The starting design is a 113-residue nanobody modelled against YqfC, a sporulation protein from Bacillota. All three of its CDR loops reach a patch of the target made mostly of β-strands. Every structure and binding effect described here comes from computation, and none has been measured.

Target sequence: MNREQIKEKMVSAMDLPKDVIQNASVITILGRNELCIENYRGIIEYTDTLIRVQTRAGQIRIQGKRLRIQYYTNDEMKVTGALSSLEFTEGRNPG

Starting nanobody: QVQLQESGGGLVQPGGSLRLSCAASGTDQPPLLLGWYRQAPGKERELVASITQDGTTKYAESVEGRFTISRDNVKNTLYLQMNSLKPEDTAMYYCRDIVRKSWGQGTQVTVSS

Backbone model:
């Protein structure tokens, strides 16, 4: 099952409003080594231990070791490495 | 496939300034992370500065306070303002799309009295 098929099943099972779903980012994690983000806006920070991604709903903070963005398109990015944590934040910059 | 073209290198005296430019083309989305690297003779290529799409910057310790990286996302152009240049800054300078791992051809900066 590819990520589009997984996303479609999750949308149907969750019974969410369409405008929330269309603005949402979809994160797919395979084990602890691969993470894909769809519907992102850009990156804020990129190191081998921390990747911060901007989305419409806020920021996604990915922590781990040997992190890298393997590829990205306008719609998705694929992160590989040893994933430790995933945190959702508001995306405010420190003042 | 992103294409990168540097310009603005040259010969300058110690204490002088140069501004490097890098035009990025061949992509619909502005590069997520752009950087300037340099390679002096006999040394490895090193990161000088980087900047994200939303403007967050990082600098090598050796250039902080003297160099300023910036970008124009409308023109898809990356810049490096280099002030207070030292002979140690002599190197070939490269623009890079860090996430896509694409390199420009380089522009030479020579700081010599």
């Amino acid at each position: 099952m590819n990520r589009e098929q997984i996303k479609e099943k999750m949308v149907s099972a969750m019974d969410l409003p369409k405008d929330v779903i269309q603005n949402a980012s979809v994160i797919t994690i395979l084990g602890r080594n691969e993470l894909c983000i769809e519907n992102y806006r850009g990156i804020i920070e990129y190191t081998d231990t921390l990747i911060r991604v901007q989305t419409r709903a806020g920021q996604i903070r990915i922590q781990g070791k040997r992190l890298r963005i393997q590829y990205y398109t306008n719609d998705e990015m694929k992160v590989t490495g040893a994933l430790s944590s995933l945190e959702f934040t508001e995306g405010r910059n420190p003042g | 496939q992103v294409q990168l073209q540097e310009s603005g290198g040259g010969l300058v005296q110690p204490g002088g300034s140069l501004r490097l430019s890098c035009a990025a083309s061949g992509t619909d989305q502005p590069p997520l992370l752009l950087g300037w690297y340099r390679q002096a003779p006999g040394k490895e290529r090193e990161l000088v500065a980087s900047i994200t799409q939303d403007g967050t910057t990082k600098y090598a310790e050796s250039v902080e306070g003297r160099f300023t990286i910036s970008r124009d996302n409308v023109k898809n152009t990356l810049y490096l303002q280099m002030n207070s240049l030292k002979p140690e800054d002599t190197a070939m300078y490269y623009c890079r799309d860090i996430v896509r791992k694409s390199w420009g051809q380089g522009t030479q900066v020579t700081v010599s009295s």

Numbering runs sequentially along each chain, without an antibody scheme. In CDR1, the binder's Q29 rests against target N74, L33 against target Y46, and L32 against target I43 and Y72, with a backbone hydrogen bond to the latter. From CDR2, T52 and D54 lean on target I44. In CDR3, V99 sits among target Y46, I69 and Y72, while R100 lies against that last tyrosine and hydrogen-bonds to it. The starting design is the current lead until a variant outranks it. Substitutions always refer to the binder.

Trial 1 pairs I98V with K101N in CDR3. I98 has no steady target contact, and K101 sits near the like-charged target R68. The pair is expected to enhance affinity, and both substitutions enter the current lead. V98 now touches target Y46, N101 makes no lasting contact, and binder Q29 leaves target N74. Relief of charge repulsion and the new nonpolar contact could each help, but this trial cannot separate them.

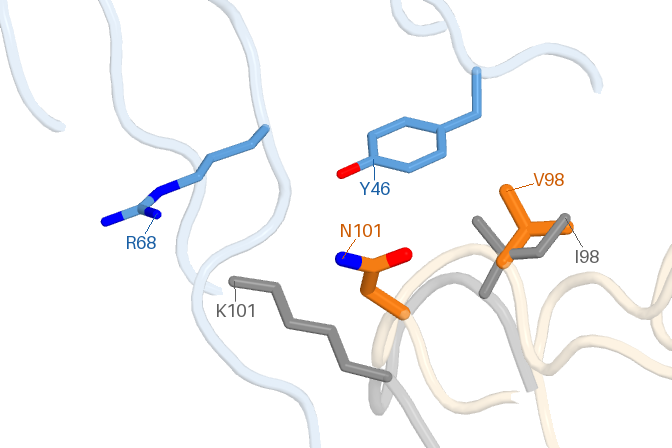
I98V and K101N near target Y46 and R68, with old side chains gray, new ones orange and target residues blue. Each close-up shows one of several predicted models, with close polar atoms joined by dashes; the description keeps to bonds found in a majority of the models.

Trial 2 is L32F in CDR1. In the current lead, this leucine nestles against target Y40, I43 and Y72 and keeps its backbone hydrogen bond to Y72. The modelled interface deteriorates sharply. The variant has no reliable placement on the target, so its contacts cannot be read, but a rigid ring may be too bulky here.

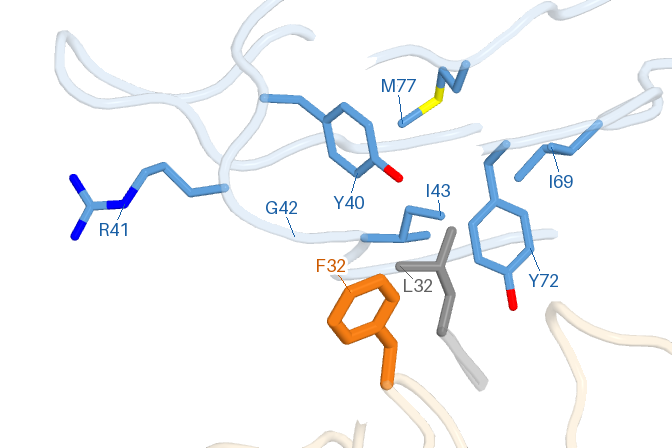
L32F among target Y40, I43, Y72 and M77.

In trial 3, L32T puts a small polar residue against the same three target side chains. It comes out far behind in the prediction, with its position on the target uncertain. Threonine probably covers too little of this hydrophobic surface.

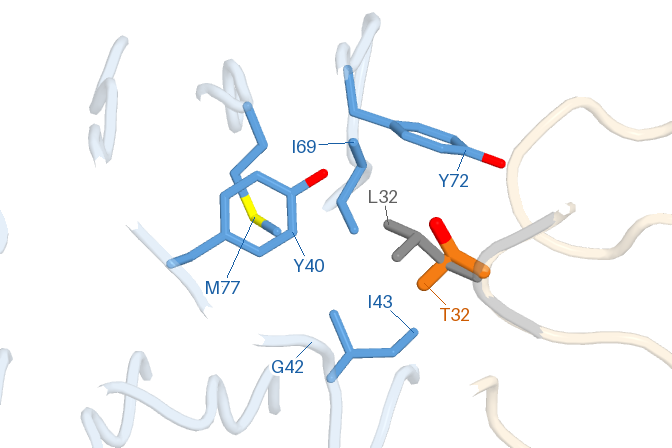
L32T laid onto the earlier design's pose, near target Y40, I43 and Y72.

Trial 4 moves one residue along with L33I, replacing a leucine that touches target I43 and Y46. This is expected to reduce affinity, and no dependable binding mode emerges. Isoleucine is as large as leucine but branches at the β-carbon, nearer the backbone, which may fit less well.

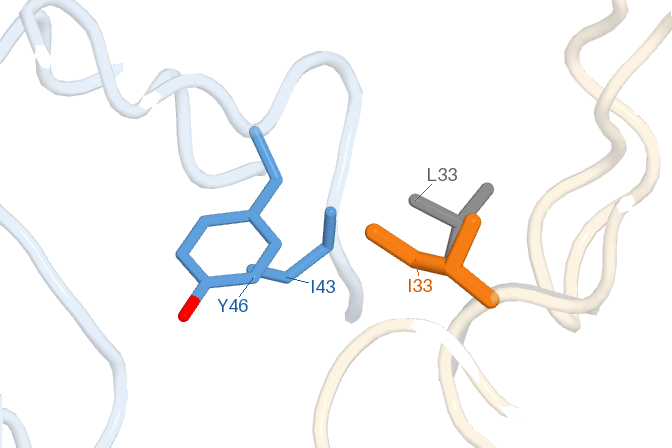
L33I beside target I43 and Y46.

Trial 5, T52S, removes a methyl group from a CDR2 threonine that now rests on target I43. The modelled interface deteriorates, and the complex is too uncertain to inspect. Since serine keeps the hydroxyl, the methyl plausibly supplies useful packing or steadies the loop.

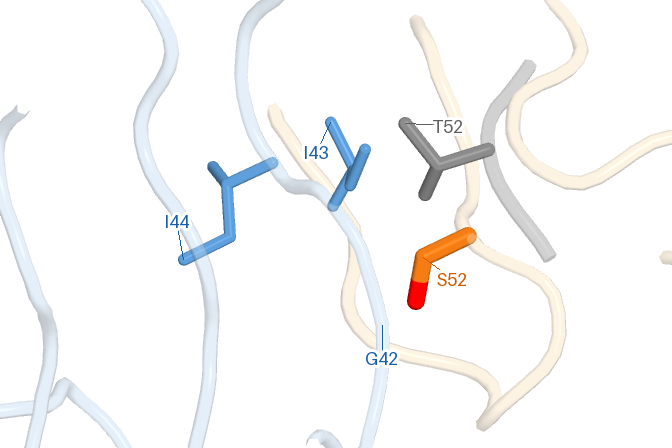
T52S next to target G42, I43 and I44.

Trial 6 makes V99M, at the CDR3 valine set among target Y46, I69 and Y72. A large reduction in affinity is expected. No trustworthy arrangement is found, perhaps because methionine is too long and flexible for a space that compact valine fills.

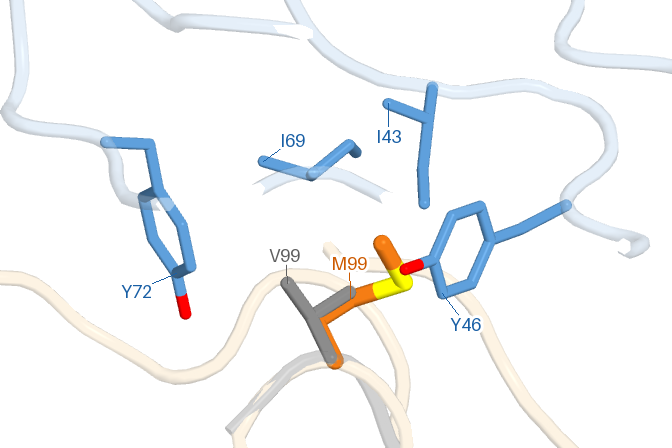
V99M laid onto the earlier design's pose, among target I43, Y46, I69 and Y72.

Trial 7 combines L33F with D54S. L33 contacts target I43 and Y46, while D54 in CDR2 only grazes target I43. The pair falls far behind in the prediction and has no settled placement. Crowding by the ring is possible, though the serine's share is unknown.

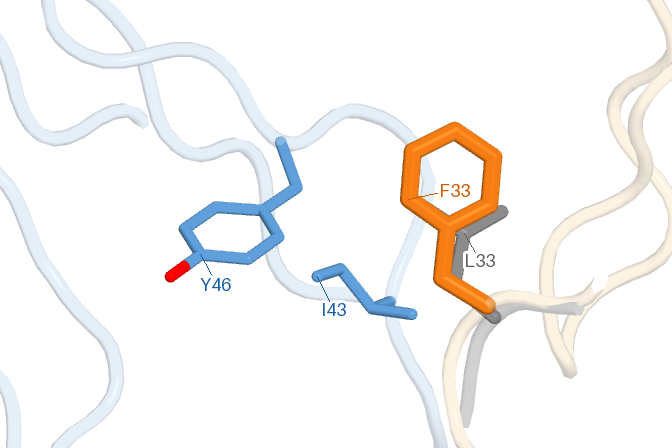
L33F beside target I43 and Y46.

Trial 8 reverses a CDR3 charge with R100E. The arginine lies against target Y72 and hydrogen-bonds to it. The modelled interface deteriorates badly, leaving no credible pose. Arginine can donate hydrogen bonds and lay its flat, positive end on an aromatic ring, and the shorter, negative glutamate probably replaces neither role.

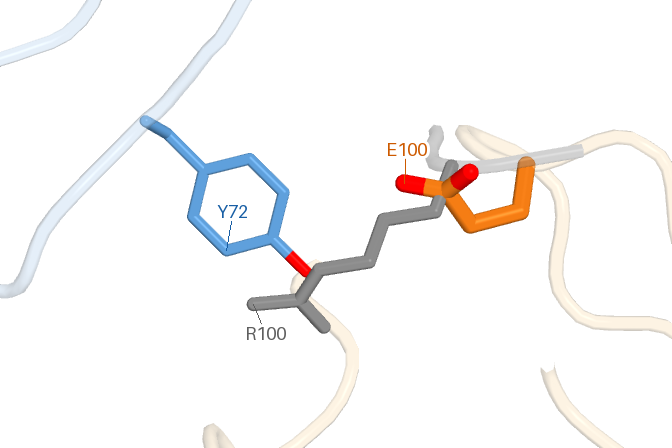
R100E beside target Y72.

Trial 9 is Q53N, which shortens a CDR2 glutamine that has no steady target contact. The variant comes out ahead in the prediction and becomes the current lead. N53 hydrogen-bonds to the backbone of target R41 and I43 and lies against target G42. Binder T52 gains a hydrogen bond to the target I43 backbone and binder T56 meets target I44, although V98 loses target Y46. The shorter side chain seems to hold its amide at the right distance from the strand's backbone.

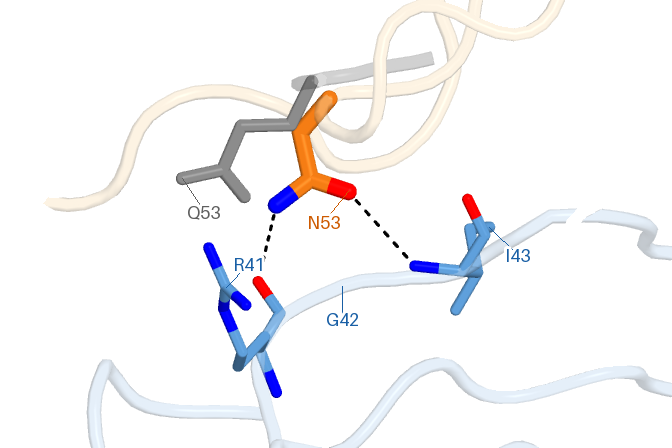
Q53N along target R41, G42 and I43.

Trial 10 tests P31L, at a CDR1 proline that just brushes target Y72. Affinity is expected to fall. Leucine touches that tyrosine no more firmly. Binder P30 picks up contacts with target Y72 and N74, including a backbone hydrogen bond to Y72, while L32 loses its own. Proline may therefore matter mainly for shaping the loop.

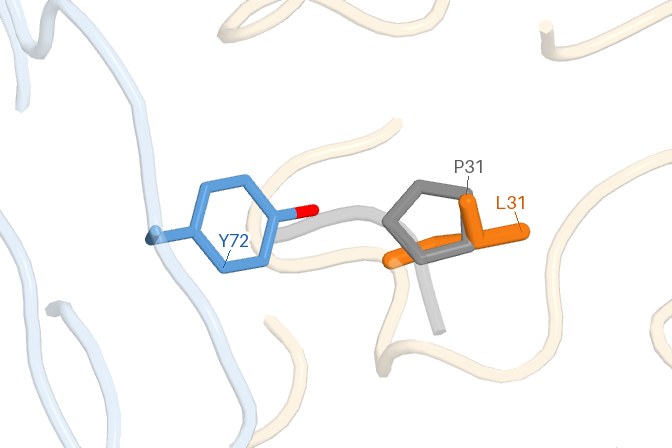
P31L near target Y72.

In trial 11, P31R gives the same lightly touching position a long, charged side chain. This lands far behind in the prediction, without a well-defined complex. Losing proline's backbone restraint may again contribute, but no contacts are available to explain the larger drop.

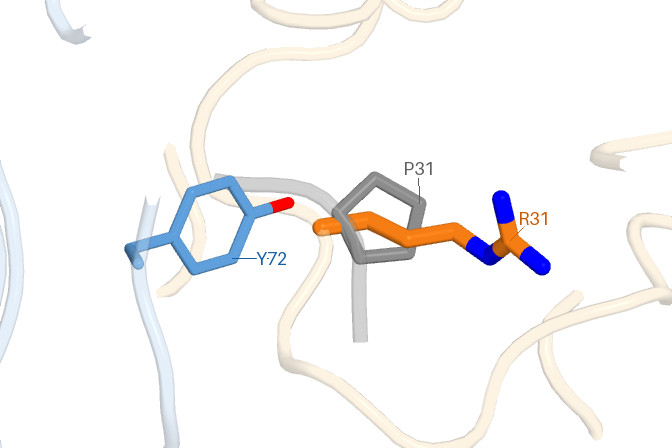
P31R laid onto the earlier design's pose, near target Y72.

Trial 12 is L32I. In the current lead, L32 touches target I43 and Y72 and retains its backbone hydrogen bond. The substitution is expected to reduce affinity greatly, and the binder's placement becomes doubtful. Size and hydrophobicity hardly change, which points to shape as the requirement.

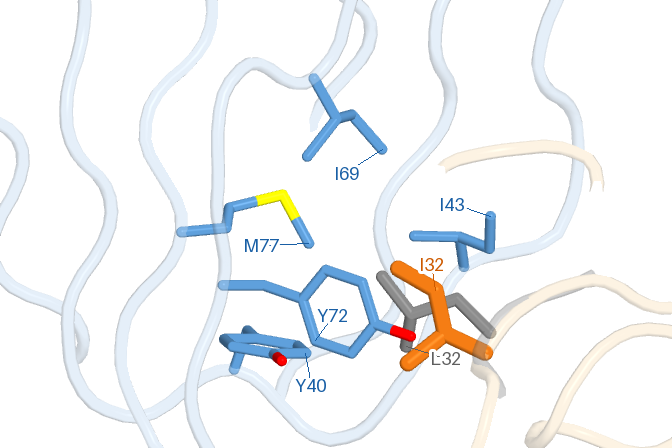
L32I among target Y40, I43, Y72 and M77.

Trial 13, L32Y, offers target I43 and Y72 a ring with a hydroxyl in place of that leucine. The modelled interface deteriorates severely, again with no reliable pose. Larger, smaller and differently branched residues have all lost here, suggesting a close fit to leucine.

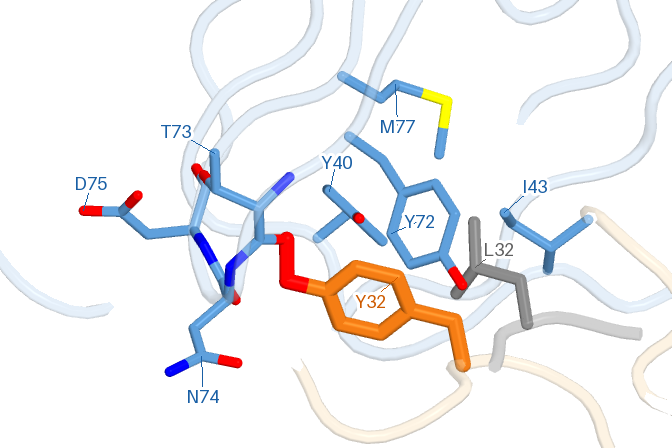
L32Y near target Y40, I43, Y72 and M77.

Trial 14 joins L33I with K58E. L33 now rests on target Y46, and K58 in CDR2 skims target E45. Together they come out behind in the prediction. I33 touches target I43 and Y46, and E58 has no steady contact. Binder P30 gains a backbone hydrogen bond to target Y72 and V98 regains target Y46, but T56 leaves target I44. These contacts do not explain the decline. L33I also lost alone, and an acid near target E45 could add to the cost.

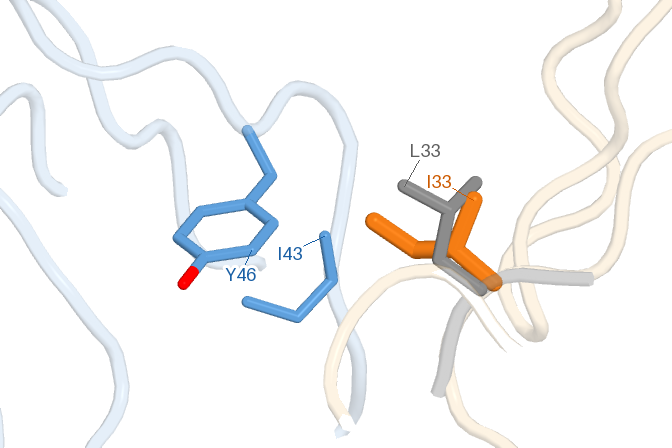
L33I with target I43 and Y46.

Trial 15 makes N53Q and D54F. N53 holds the backbone of target R41 and I43 and touches target G42, while binder D54 lies against target Q54. Much lower affinity is expected. F54 spreads over target G42, I43, I44 and Q54, but Q53 makes only faint contact and loses the asparagine's hydrogen bonds. Binder T52 and T56 bond to the target I44 backbone, though T56 stops packing against that residue. Given trial 9, the glutamine is a likely cause, and phenylalanine's own effect remains unknown.

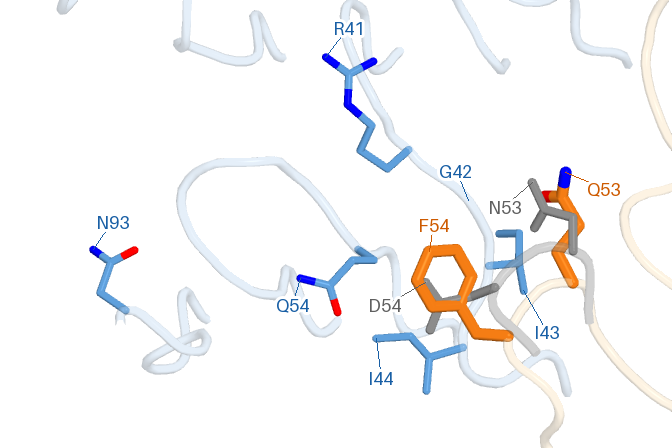
N53Q and D54F beside target R41, G42, I43, I44 and Q54.

Trial 16 changes only the aspartate lying against target Q54, with D54L. The modelled interface improves greatly, and this variant becomes the current lead. Leucine keeps that contact and adds target G42 and I43, while binder V98 returns to target Y46. Glycine leaves the strand surface open, and leucine probably covers it without the cost of partly burying a charge.

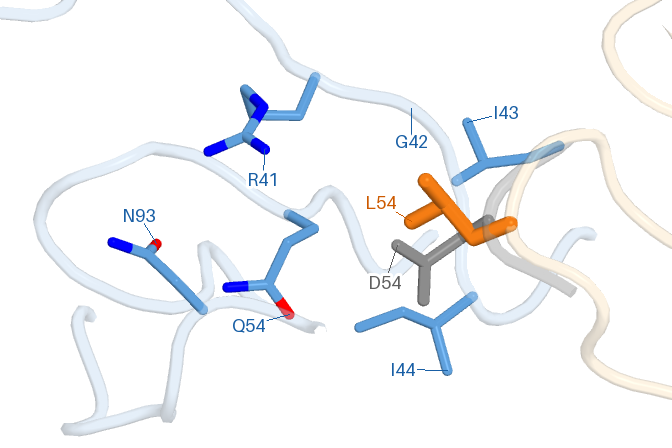
L54 replacing D54 near target G42, I43 and Q54.

Trial 17 is P30V, at a CDR1 proline in slight contact with target Y72 and N74. Expected affinity is essentially unchanged, so P30 stays. Valine touches both just as lightly, while binder Q29 reaches target N74 and L32 reaches target Y40. This peripheral position appears more tolerant than its neighbour at 31.

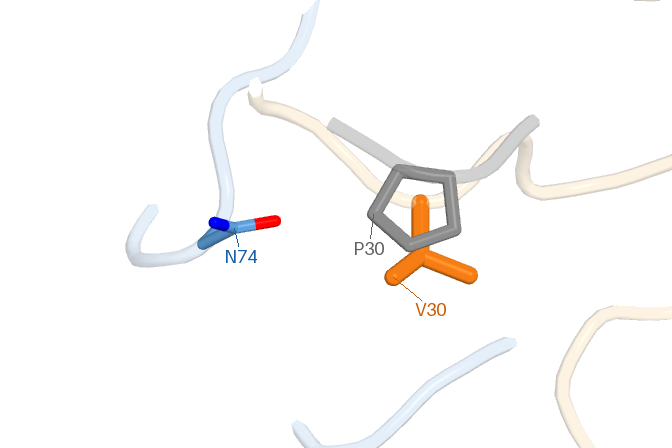
P30V near target N74.

Trial 18, N53Y, replaces the asparagine bonded to the backbone of target R41 and I43. The modelled interface deteriorates. Tyrosine only grazes target R41, both hydrogen bonds vanish, and binder L54 loses target I43. Binder P30 gains a backbone hydrogen bond to target Y72, evidently too little to compensate. The ring apparently cannot mimic the short amide.

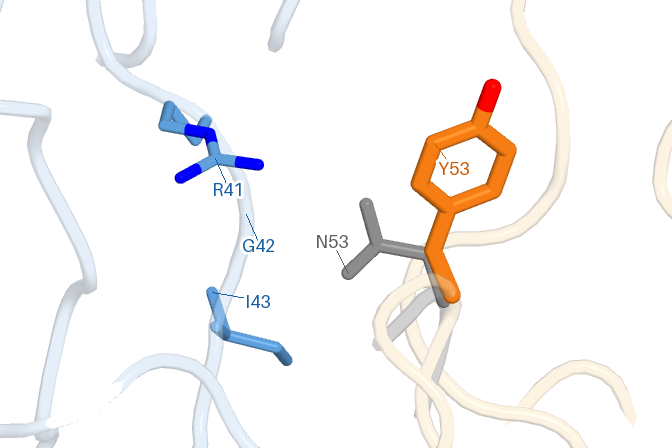
N53Y along target R41, G42 and I43.

Trial 19 couples T56S with V98I. T56 in CDR2 is now in only glancing contact with target I44, and V98 rests on target Y46. The pair comes out about level in the prediction and is not kept. S56 touches target I44 and hydrogen-bonds to its backbone, while I98 largely withdraws from target Y46. A gain and a loss may cancel, or both may be minor.

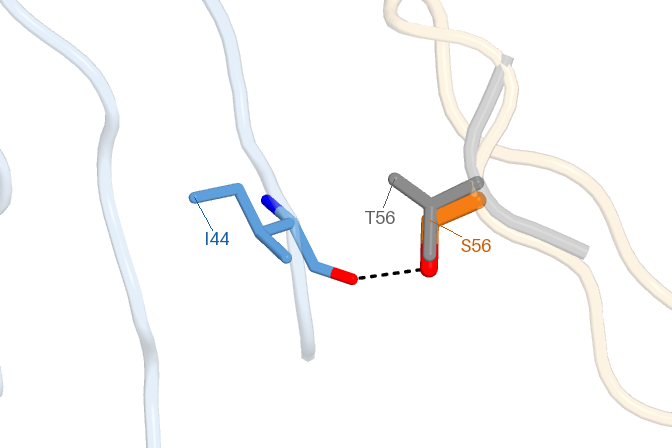
T56S beside target I44.

The best design overall comes from trial 16. It carries Q53N, D54L, I98V and K101N, has a confidently modelled interface, and is expected to have much higher affinity than the start.

Final nanobody: QVQLQESGGGLVQPGGSLRLSCAASGTDQPPLLLGWYRQAPGKERELVASITNLGTTKYAESVEGRFTISRDNVKNTLYLQMNSLKPEDTAMYYCRDVVRNSWGQGTQVTVSS

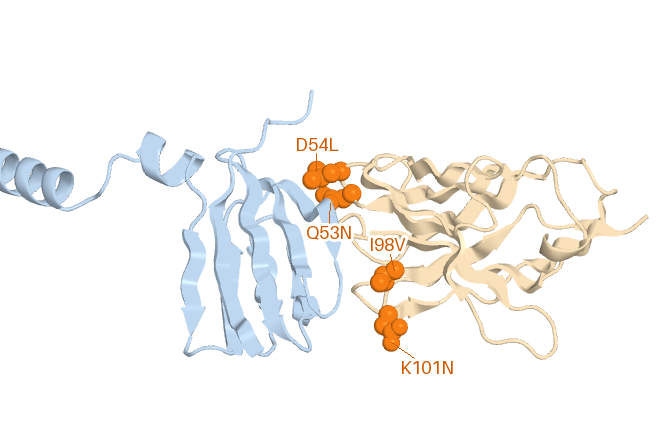
The final complex, with the target pale blue, the binder pale orange and side chains that differ from the start as orange spheres.

On this target, the predictions favor closely fitted aliphatic side chains over the surface formed by I43, Y46, I69 and Y72. On the binder, that means leucine at 32 and 33 and valine at 99, with arginine at 100 against target Y72 and proline at 31, probably to shape CDR1. Along the target strand from R41 to I44, they favor threonine at 52 and asparagine at 53 for backbone hydrogen bonds, and leucine at 54 to cover target G42, I43 and Q54. Valine at 98 and a neutral residue at 101, near target R68, are supported only as a pair, and position 30 seems to have some freedom.

The predictions argue against aromatic rings at binder positions 32 and 53, β-branching at 32 and 33, serine at 52, a longer amide at 53, methionine at 99, and an acid at 54 or 100. The clearest modelled gains come from adjusting loosely engaged CDR2 residues while leaving the closely packed CDR1 and CDR3 side chains in place.